Side-chain replacements in a minibinder against the bacterial toxin YoeB

The target is the bacterial toxin YoeB: MRLVFSENAWDDYLYWQKTDKKMLTRINALIKEIQRTPFSGTGKPEPLKFALSGYWSRRIDREHRIVYKVVDNDLLIAQLRYHY

The starting design is a minibinder of 90 residues: GLTKKKIKKFLVDFLMDFMSREEAEEIVDELAENYDDEDLKNPERLEELAKKSDGNFEWIFQILRDAGDKEALREAIRWRDRFIEMVKSN

Structure prediction before any mutation:
Amino acid sequence: MRLVFSENAWDDYLYWQKTDKKMLTRINALIKEIQRTPFSGTGKPEPLKFALSGYWSRRIDREHRIVYKVVDNDLLIAQLRYHY
Amino acid sequence: GLTKKKIKKFLVDFLMDFMSREEAEEIVDELAENYDDEDLKNPERLEELAKKSDGNFEWIFQILRDAGDKEALREAIRWRDRFIEMVKSN
């Protein structure tokens, strides 16, 4: 699958790259896993509903989640960080 | 007065438009786990929890905006406005 980052997801990715290399390594591994098995696996994959139908959520850790959607052969990454 | 139970119920009701009750409750329980009703009487602590809660609105806004779903985005913004009013009215 091709990776497509939203502006927000790309900002999240750069945030982790600058601030927490271990988190970035975990995120990279999770994205590779999602590309292979998008709807099952690590992080308790859950489908989102209604206006977010088609999107899925997985835990990166206790605090942060990855939100994504599969469209044709694209993996759209919508979020990689809980914002405060 | 504003309680932890009231804030959690509001946020769960909002999130249930986008996920299962179980998942919504997990998110909200984790968000509020380090706060109690006495904390919410302290303006600094209440503002801290309100700011953390804002994260639940912001990620949904971003997805709805990217999807171009204007009606769903307006409804989600109305939830956030009601949340802000609930916190300010305390």

All structures and outcomes are computed rather than measured, with each effect drawn from a comparison of predicted interfaces.

Step 1 makes the replacement E22W in helix 2, which probably leaves the binder holding the target less tightly, according to the prediction. Binder Glu22 has no persistent partner in the starting design. The Trp22 variant cannot be placed on the target with confidence, so contacts do not explain the loss. The starting sequence remains the working design.

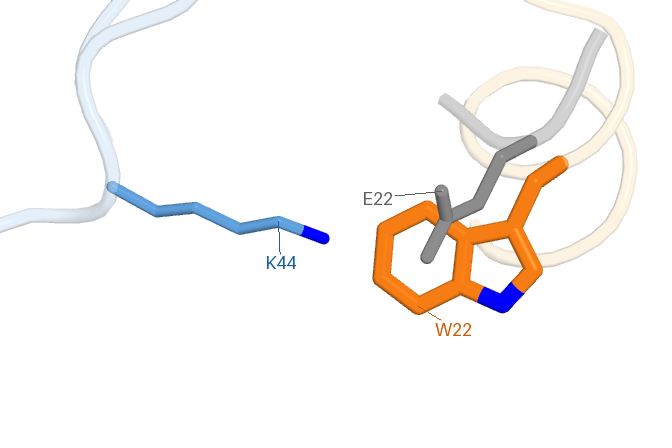
E22W is shown near target Lys44 with the variant laid onto the earlier design's pose, the old side chain in gray, the new one in orange and the target residue in blue. The close-ups each come from a single predicted structure, whose polar contacts are dashed; only those that persist from model to model count as bonds in the text.

Step 2 introduces N56M in helix 5, and it pushes predicted binding sharply upward. Binder Asn56 rests against target Tyr82, and Met56 keeps that contact while adding a backbone hydrogen bond to the same residue. A flexible, nonpolar side chain plausibly suits the aromatic ring better than a short amide. Nearby, binder Ala67 gains contact with target Tyr55, and binder Trp59 exchanges target Leu48 and Leu52 for Arg65. N56M is carried forward.

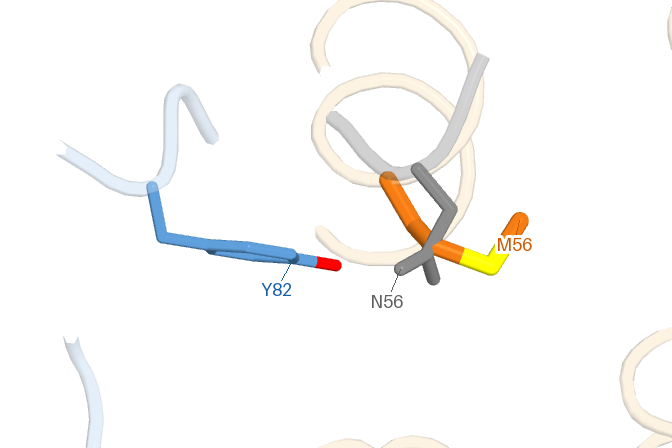
N56M is shown with target Tyr82.

Step 3 combines E26S in helix 2 with A72V in helix 6, and computed affinity turns out lower. Binder Glu26 forms salt bridges with target Lys44 and Arg59, whereas Ser26 offers only a hydrogen bond to that arginine. Binder Val72 sits against target Ala51, which Ala72 only grazes. Removing a negative charge from this basic patch is a likely cost, although the replacements are not tested separately. Neither is kept.

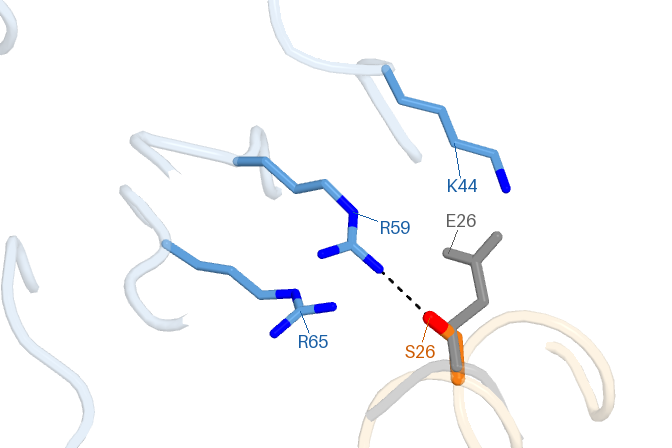
E26S is shown with target Lys44, Arg59 and Arg65.

In step 4, the L64V variant is predicted to bind less tightly than the working design. Both side chains reach from helix 5 to target Leu52, but valine is shorter and less favorable in a helix, so it may fit less well. The variant also loses the backbone hydrogen bonds from binder Lys52 and Met56 to target Tyr82, while gaining a salt bridge from binder Asp54 to target Arg81. Leu64 stays.

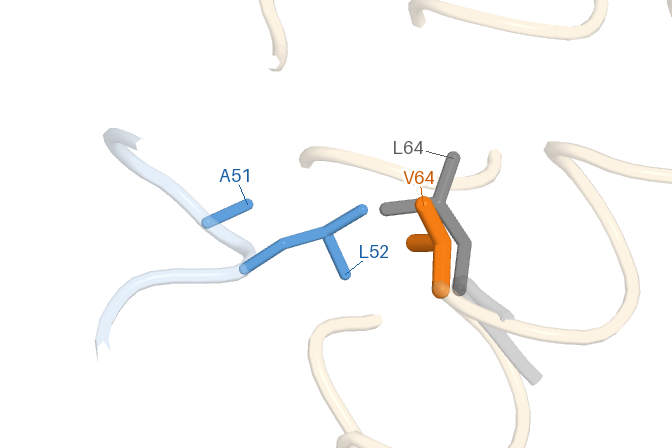
L64V is shown with target Ala51 and Leu52.

Step 5 pairs E30V in helix 2 with I63L in helix 5, giving a far stronger predicted binder than the working design. Binder Val30 gives up the glutamate's salt bridge with target Arg59 but still leans on target Arg62. Binder Leu63 keeps the isoleucine's contacts with target Leu52 and Val67 and meets target Gln79 in place of Tyr55. Binder Trp59 also gains a backbone hydrogen bond to target Gln79. Leucine's different branching may seat the helix better on this largely nonpolar surface, but the gain cannot be assigned to either replacement alone. Both join the working design.

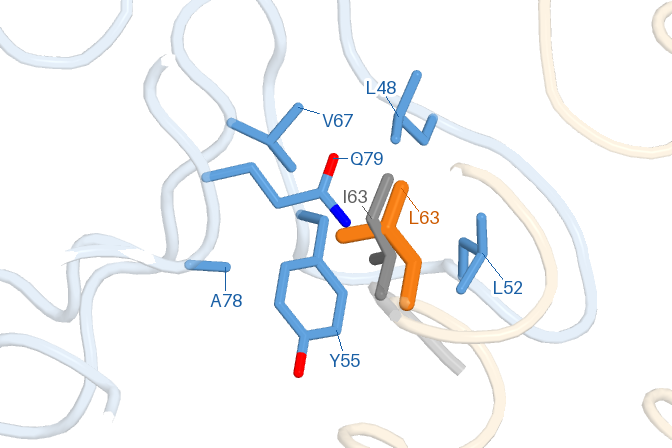
I63L is shown with target Leu48, Leu52, Tyr55, Val67, Ala78 and Gln79.

Step 6 tests E22D, and the computed verdict is neutral. In the current working design, binder Glu22 forms a salt bridge with target Lys44 but also lies near the like charge of target Glu46. The shorter Asp22 engages neither consistently, so an attraction and a repulsion may disappear together. Glu22 is retained.

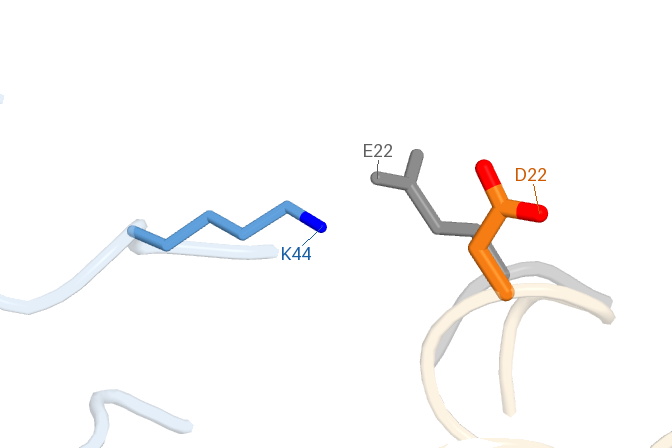
E22D is shown with target Lys44.

In step 7, L63R is expected to leave the binder attached far less tightly. Binder Arg63 preserves the leucine's contacts with target Leu52, Val67 and Gln79, and adds hydrogen bonds to target Gln79 and the backbone of target Ala78. These presumably fail to repay the cost of drawing a charged group out of water and setting it among nonpolar side chains. Binder Lys52 and Trp59 also lose their backbone hydrogen bonds to target Tyr82 and Gln79, respectively. Leu63 stays.

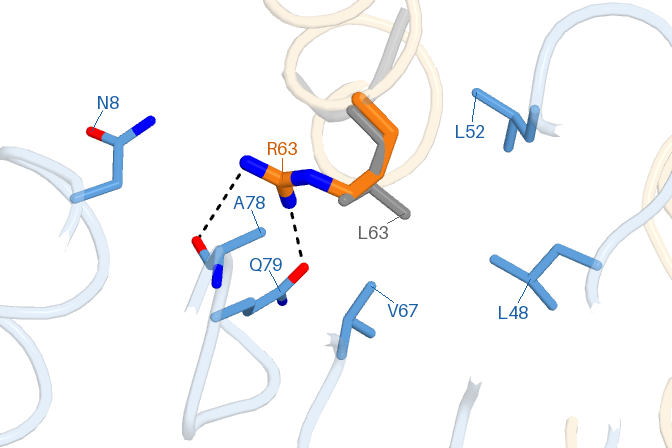
L63R is shown with target Asn8, Leu48, Leu52, Val67, Ala78 and Gln79.

Step 8 places A67E in helix 5, which moves predicted binding in neither direction. Binder Ala67 only skims target Ala51, Leu52 and Tyr55. Glu67 lies against target Tyr55, hydrogen bonds to it and forms a salt bridge with target Lys69, while binder Asp69 loses its contact with target Ala51. Polar interactions must compete with water, which may be why the new ones bring no net benefit. The replacement is not kept.

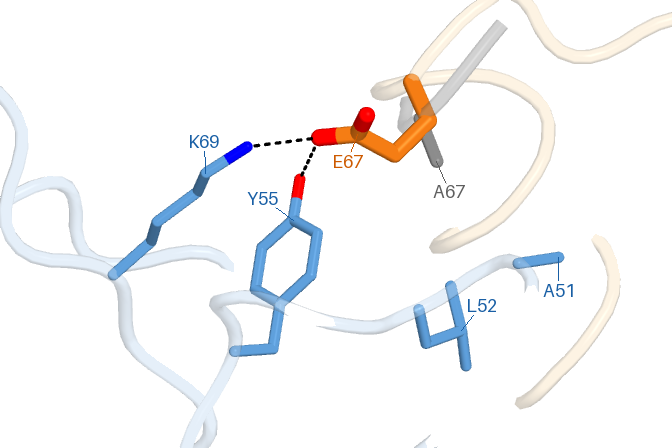
A67E is shown with target Ala51, Leu52, Tyr55 and Lys69.

Step 9 makes F18E in helix 1, after which modelled affinity turns out much lower. Binder Phe18 rests on target Leu52, and its backbone hydrogen bonds to the backbone of target Lys49. The Glu18 variant has no reliable placement, so its contacts cannot be described. A reasonable inference is that a carboxylate cannot supply the nonpolar bulk that holds this part of the binder in position. Phe18 is retained.

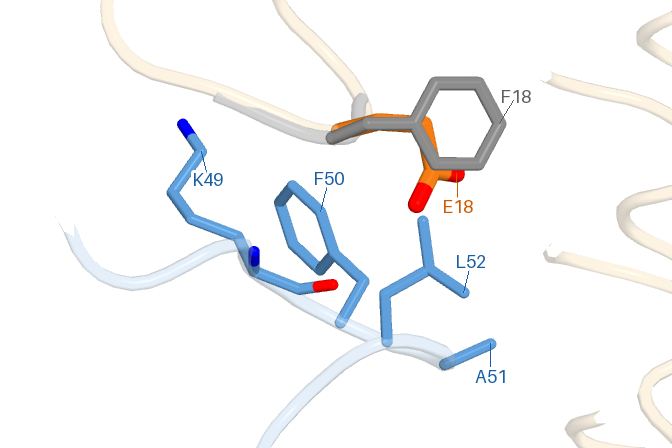
F18E is shown with target Lys49, Phe50, Ala51 and Leu52.

In step 10, the L64W variant is computed to bind much less tightly than the working design. Binder Trp64 touches target Ala51 as well as the leucine's partner, target Leu52, and binder Lys52 loses its backbone hydrogen bond to target Tyr82. These small changes hardly account for so large a loss. Since the smaller valine also loses ground, the site seems to need the size and shape of leucine, which stays.

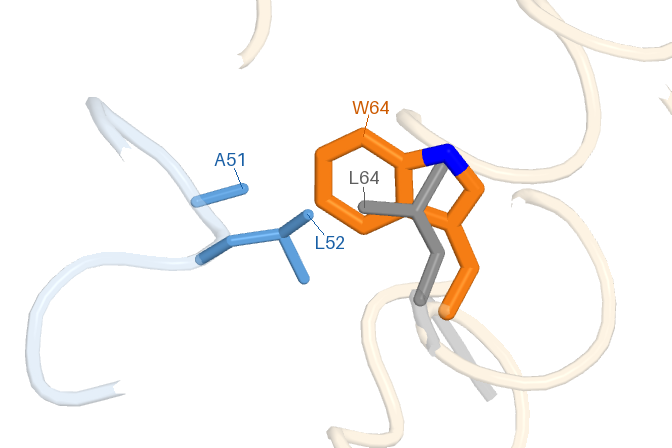
L64W is shown with target Ala51 and Leu52.

Step 11 gives the binder E22Q, making it comparable to the working design in predicted strength. Binder Gln22 only brushes target Lys44, and lacks both the glutamate's salt bridge to that lysine and its repulsion from target Glu46. As with aspartate, the result suggests that these interactions contribute little on balance. The working design is unchanged.

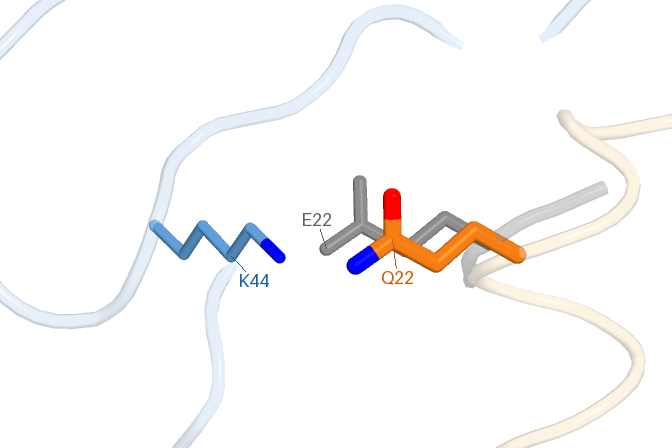
E22Q is shown with target Lys44.

Step 12 tests D66L in helix 5, and the computed verdict is a gain. Binder Asp66 scarcely reaches target Tyr55 and Ala78, whereas Leu66 settles against both and also against target Ser6 and Leu76. Leucine probably covers a largely nonpolar patch that is poorly suited to a short, charged side chain. Elsewhere, backbone hydrogen bonding to target Tyr82 passes from binder Lys52 and Met56 to binder Ile27. D66L is carried forward.

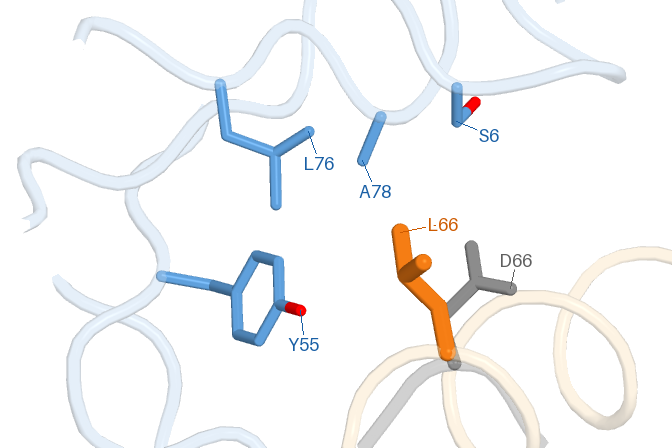
D66L is shown with target Ser6, Tyr55, Leu76 and Ala78.

Step 13 combines D17Y in helix 1 with A67E, and the pair is predicted to leave the binder holding the target less tightly. Binder Tyr17, like Asp17, stays at the fringe of target Lys49 and Phe50. Binder Glu67 again engages target Tyr55 and Lys69, but hydrogen bonds from binder Glu23 to target Ser57 and from binder Ile27 to target Tyr82 are lost. The neutral result for A67E alone casts suspicion on D17Y, yet that comparison lacks the neighboring Leu66, so the cause remains open. Neither replacement is kept.

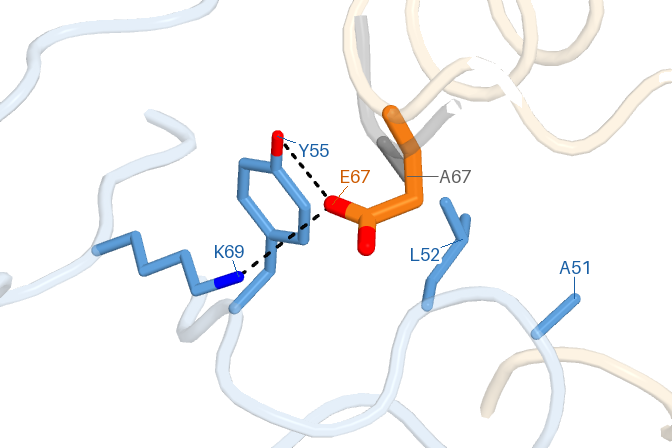
A67E is shown with target Ala51, Leu52, Tyr55 and Lys69.

Step 14 makes I27V and E33M, both in helix 2, which together push predicted binding steeply downward. Binder Val27 still touches target Arg65 and Tyr82 but lacks the backbone hydrogen bond that Ile27 makes to the tyrosine. Binder Met33 finds no lasting partner, whereas Glu33 forms a salt bridge with target Arg62. Either the smaller side chain or the missing charge could be responsible, and both may contribute. Ile27 and Glu33 are retained.

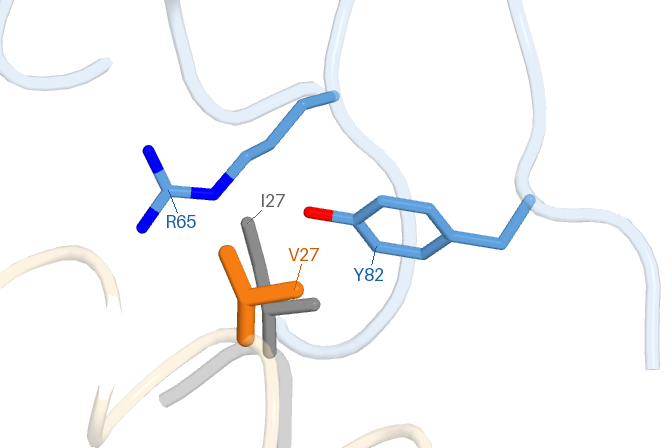
I27V is shown with target Arg65 and Tyr82.

In step 15, computed affinity following E23M in helix 2 turns out essentially unchanged. Binder Glu23 hydrogen bonds to target Ser57 and pairs with target Arg65, but sits close to the negative charge of target Glu46. Met23 instead lies along target Leu48, Ser57 and Arg65. Nonpolar contact and relief from repulsion appear to offset the lost polar bonds. Glu23 stays.

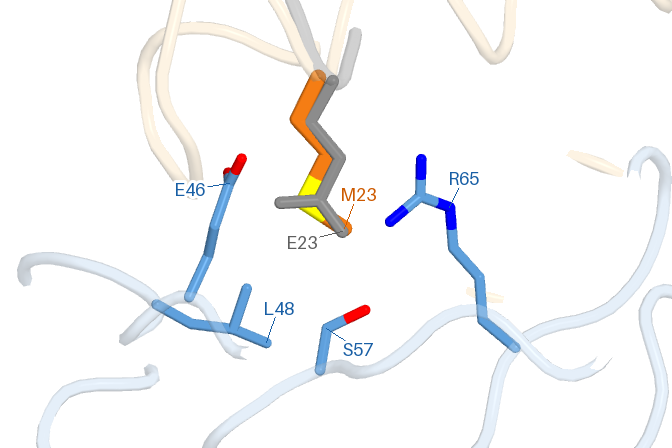
E23M is shown with target Glu46, Leu48, Ser57 and Arg65.

In step 16, the W59S variant is predicted to bind about as tightly as the working design. Binder Trp59, in helix 5, spreads over target Gln79, Tyr82 and His83, with hydrogen bonds to target Gln79 and the backbone of target Arg81. Ser59 keeps the backbone hydrogen bond to Gln79 and the contact with Tyr82, and bonds to the backbone of target His83. Binder Met16 and Met19 also gain backbone hydrogen bonds to target Lys49. Such adjustments may compensate for the missing ring, suggesting that a residue with extensive contacts can still be replaceable. W59S is not carried forward.

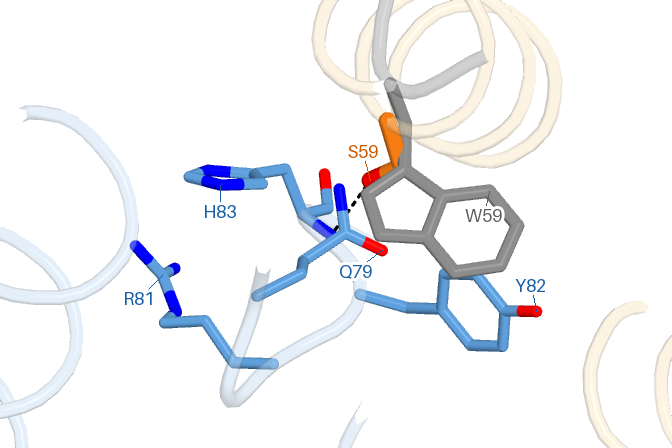
W59S is shown with target Gln79, Arg81, Tyr82 and His83.

The best design of the series carries N56M, E30V, I63L and D66L. It ranks far above the start in predicted binding, and its interface is modelled with confidence.

Its sequence is: GLTKKKIKKFLVDFLMDFMSREEAEEIVDVLAENYDDEDLKNPERLEELAKKSDGMFEWIFQLLRLAGDKEALREAIRWRDRFIEMVKSN

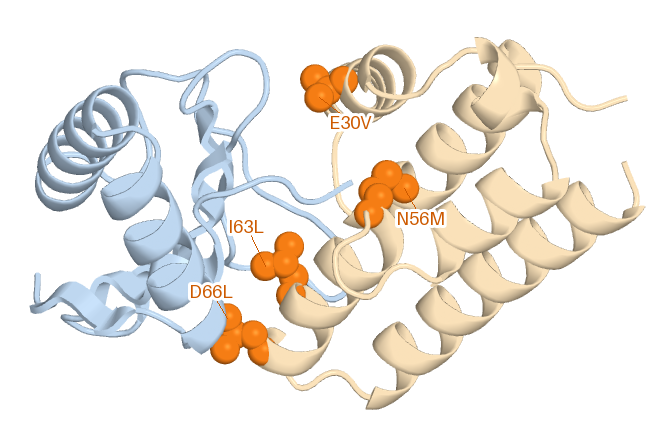
The final complex is shown with the target in pale blue, the binder in pale orange and the side chains that differ from the start as orange spheres.

The predictions favor a binder that covers the nonpolar surface of YoeB with well-fitted hydrophobic side chains. Binder Phe18, Leu63 and Leu64 gather around target Leu52, and binder Leu66 extends the cover to target Tyr55, Leu76 and Ala78. Near the target's C-terminal Tyr82, His83 and Tyr84, methionine is strongly preferred to asparagine at binder position 56. Binder Ile27 and Val30 also meet this segment, while binder Glu26 supplies a negative charge for target Lys44, Arg59 and Arg65, and binder Glu33 does so for target Arg62. Support for these four helix 2 residues comes only from paired replacements.

The predictions disfavor glutamate at binder position 18, arginine at 63, either valine or tryptophan in place of leucine at 64, and tryptophan at 22. They leave room for aspartate or glutamine at 22, methionine at 23 and serine at 59, each tested separately. Added polar bonds at binder positions 63 and 67 bring no predicted benefit, so the favored approach is to match the shape of the target's nonpolar patches while keeping acidic side chains at 26 and 33 opposite its basic residues.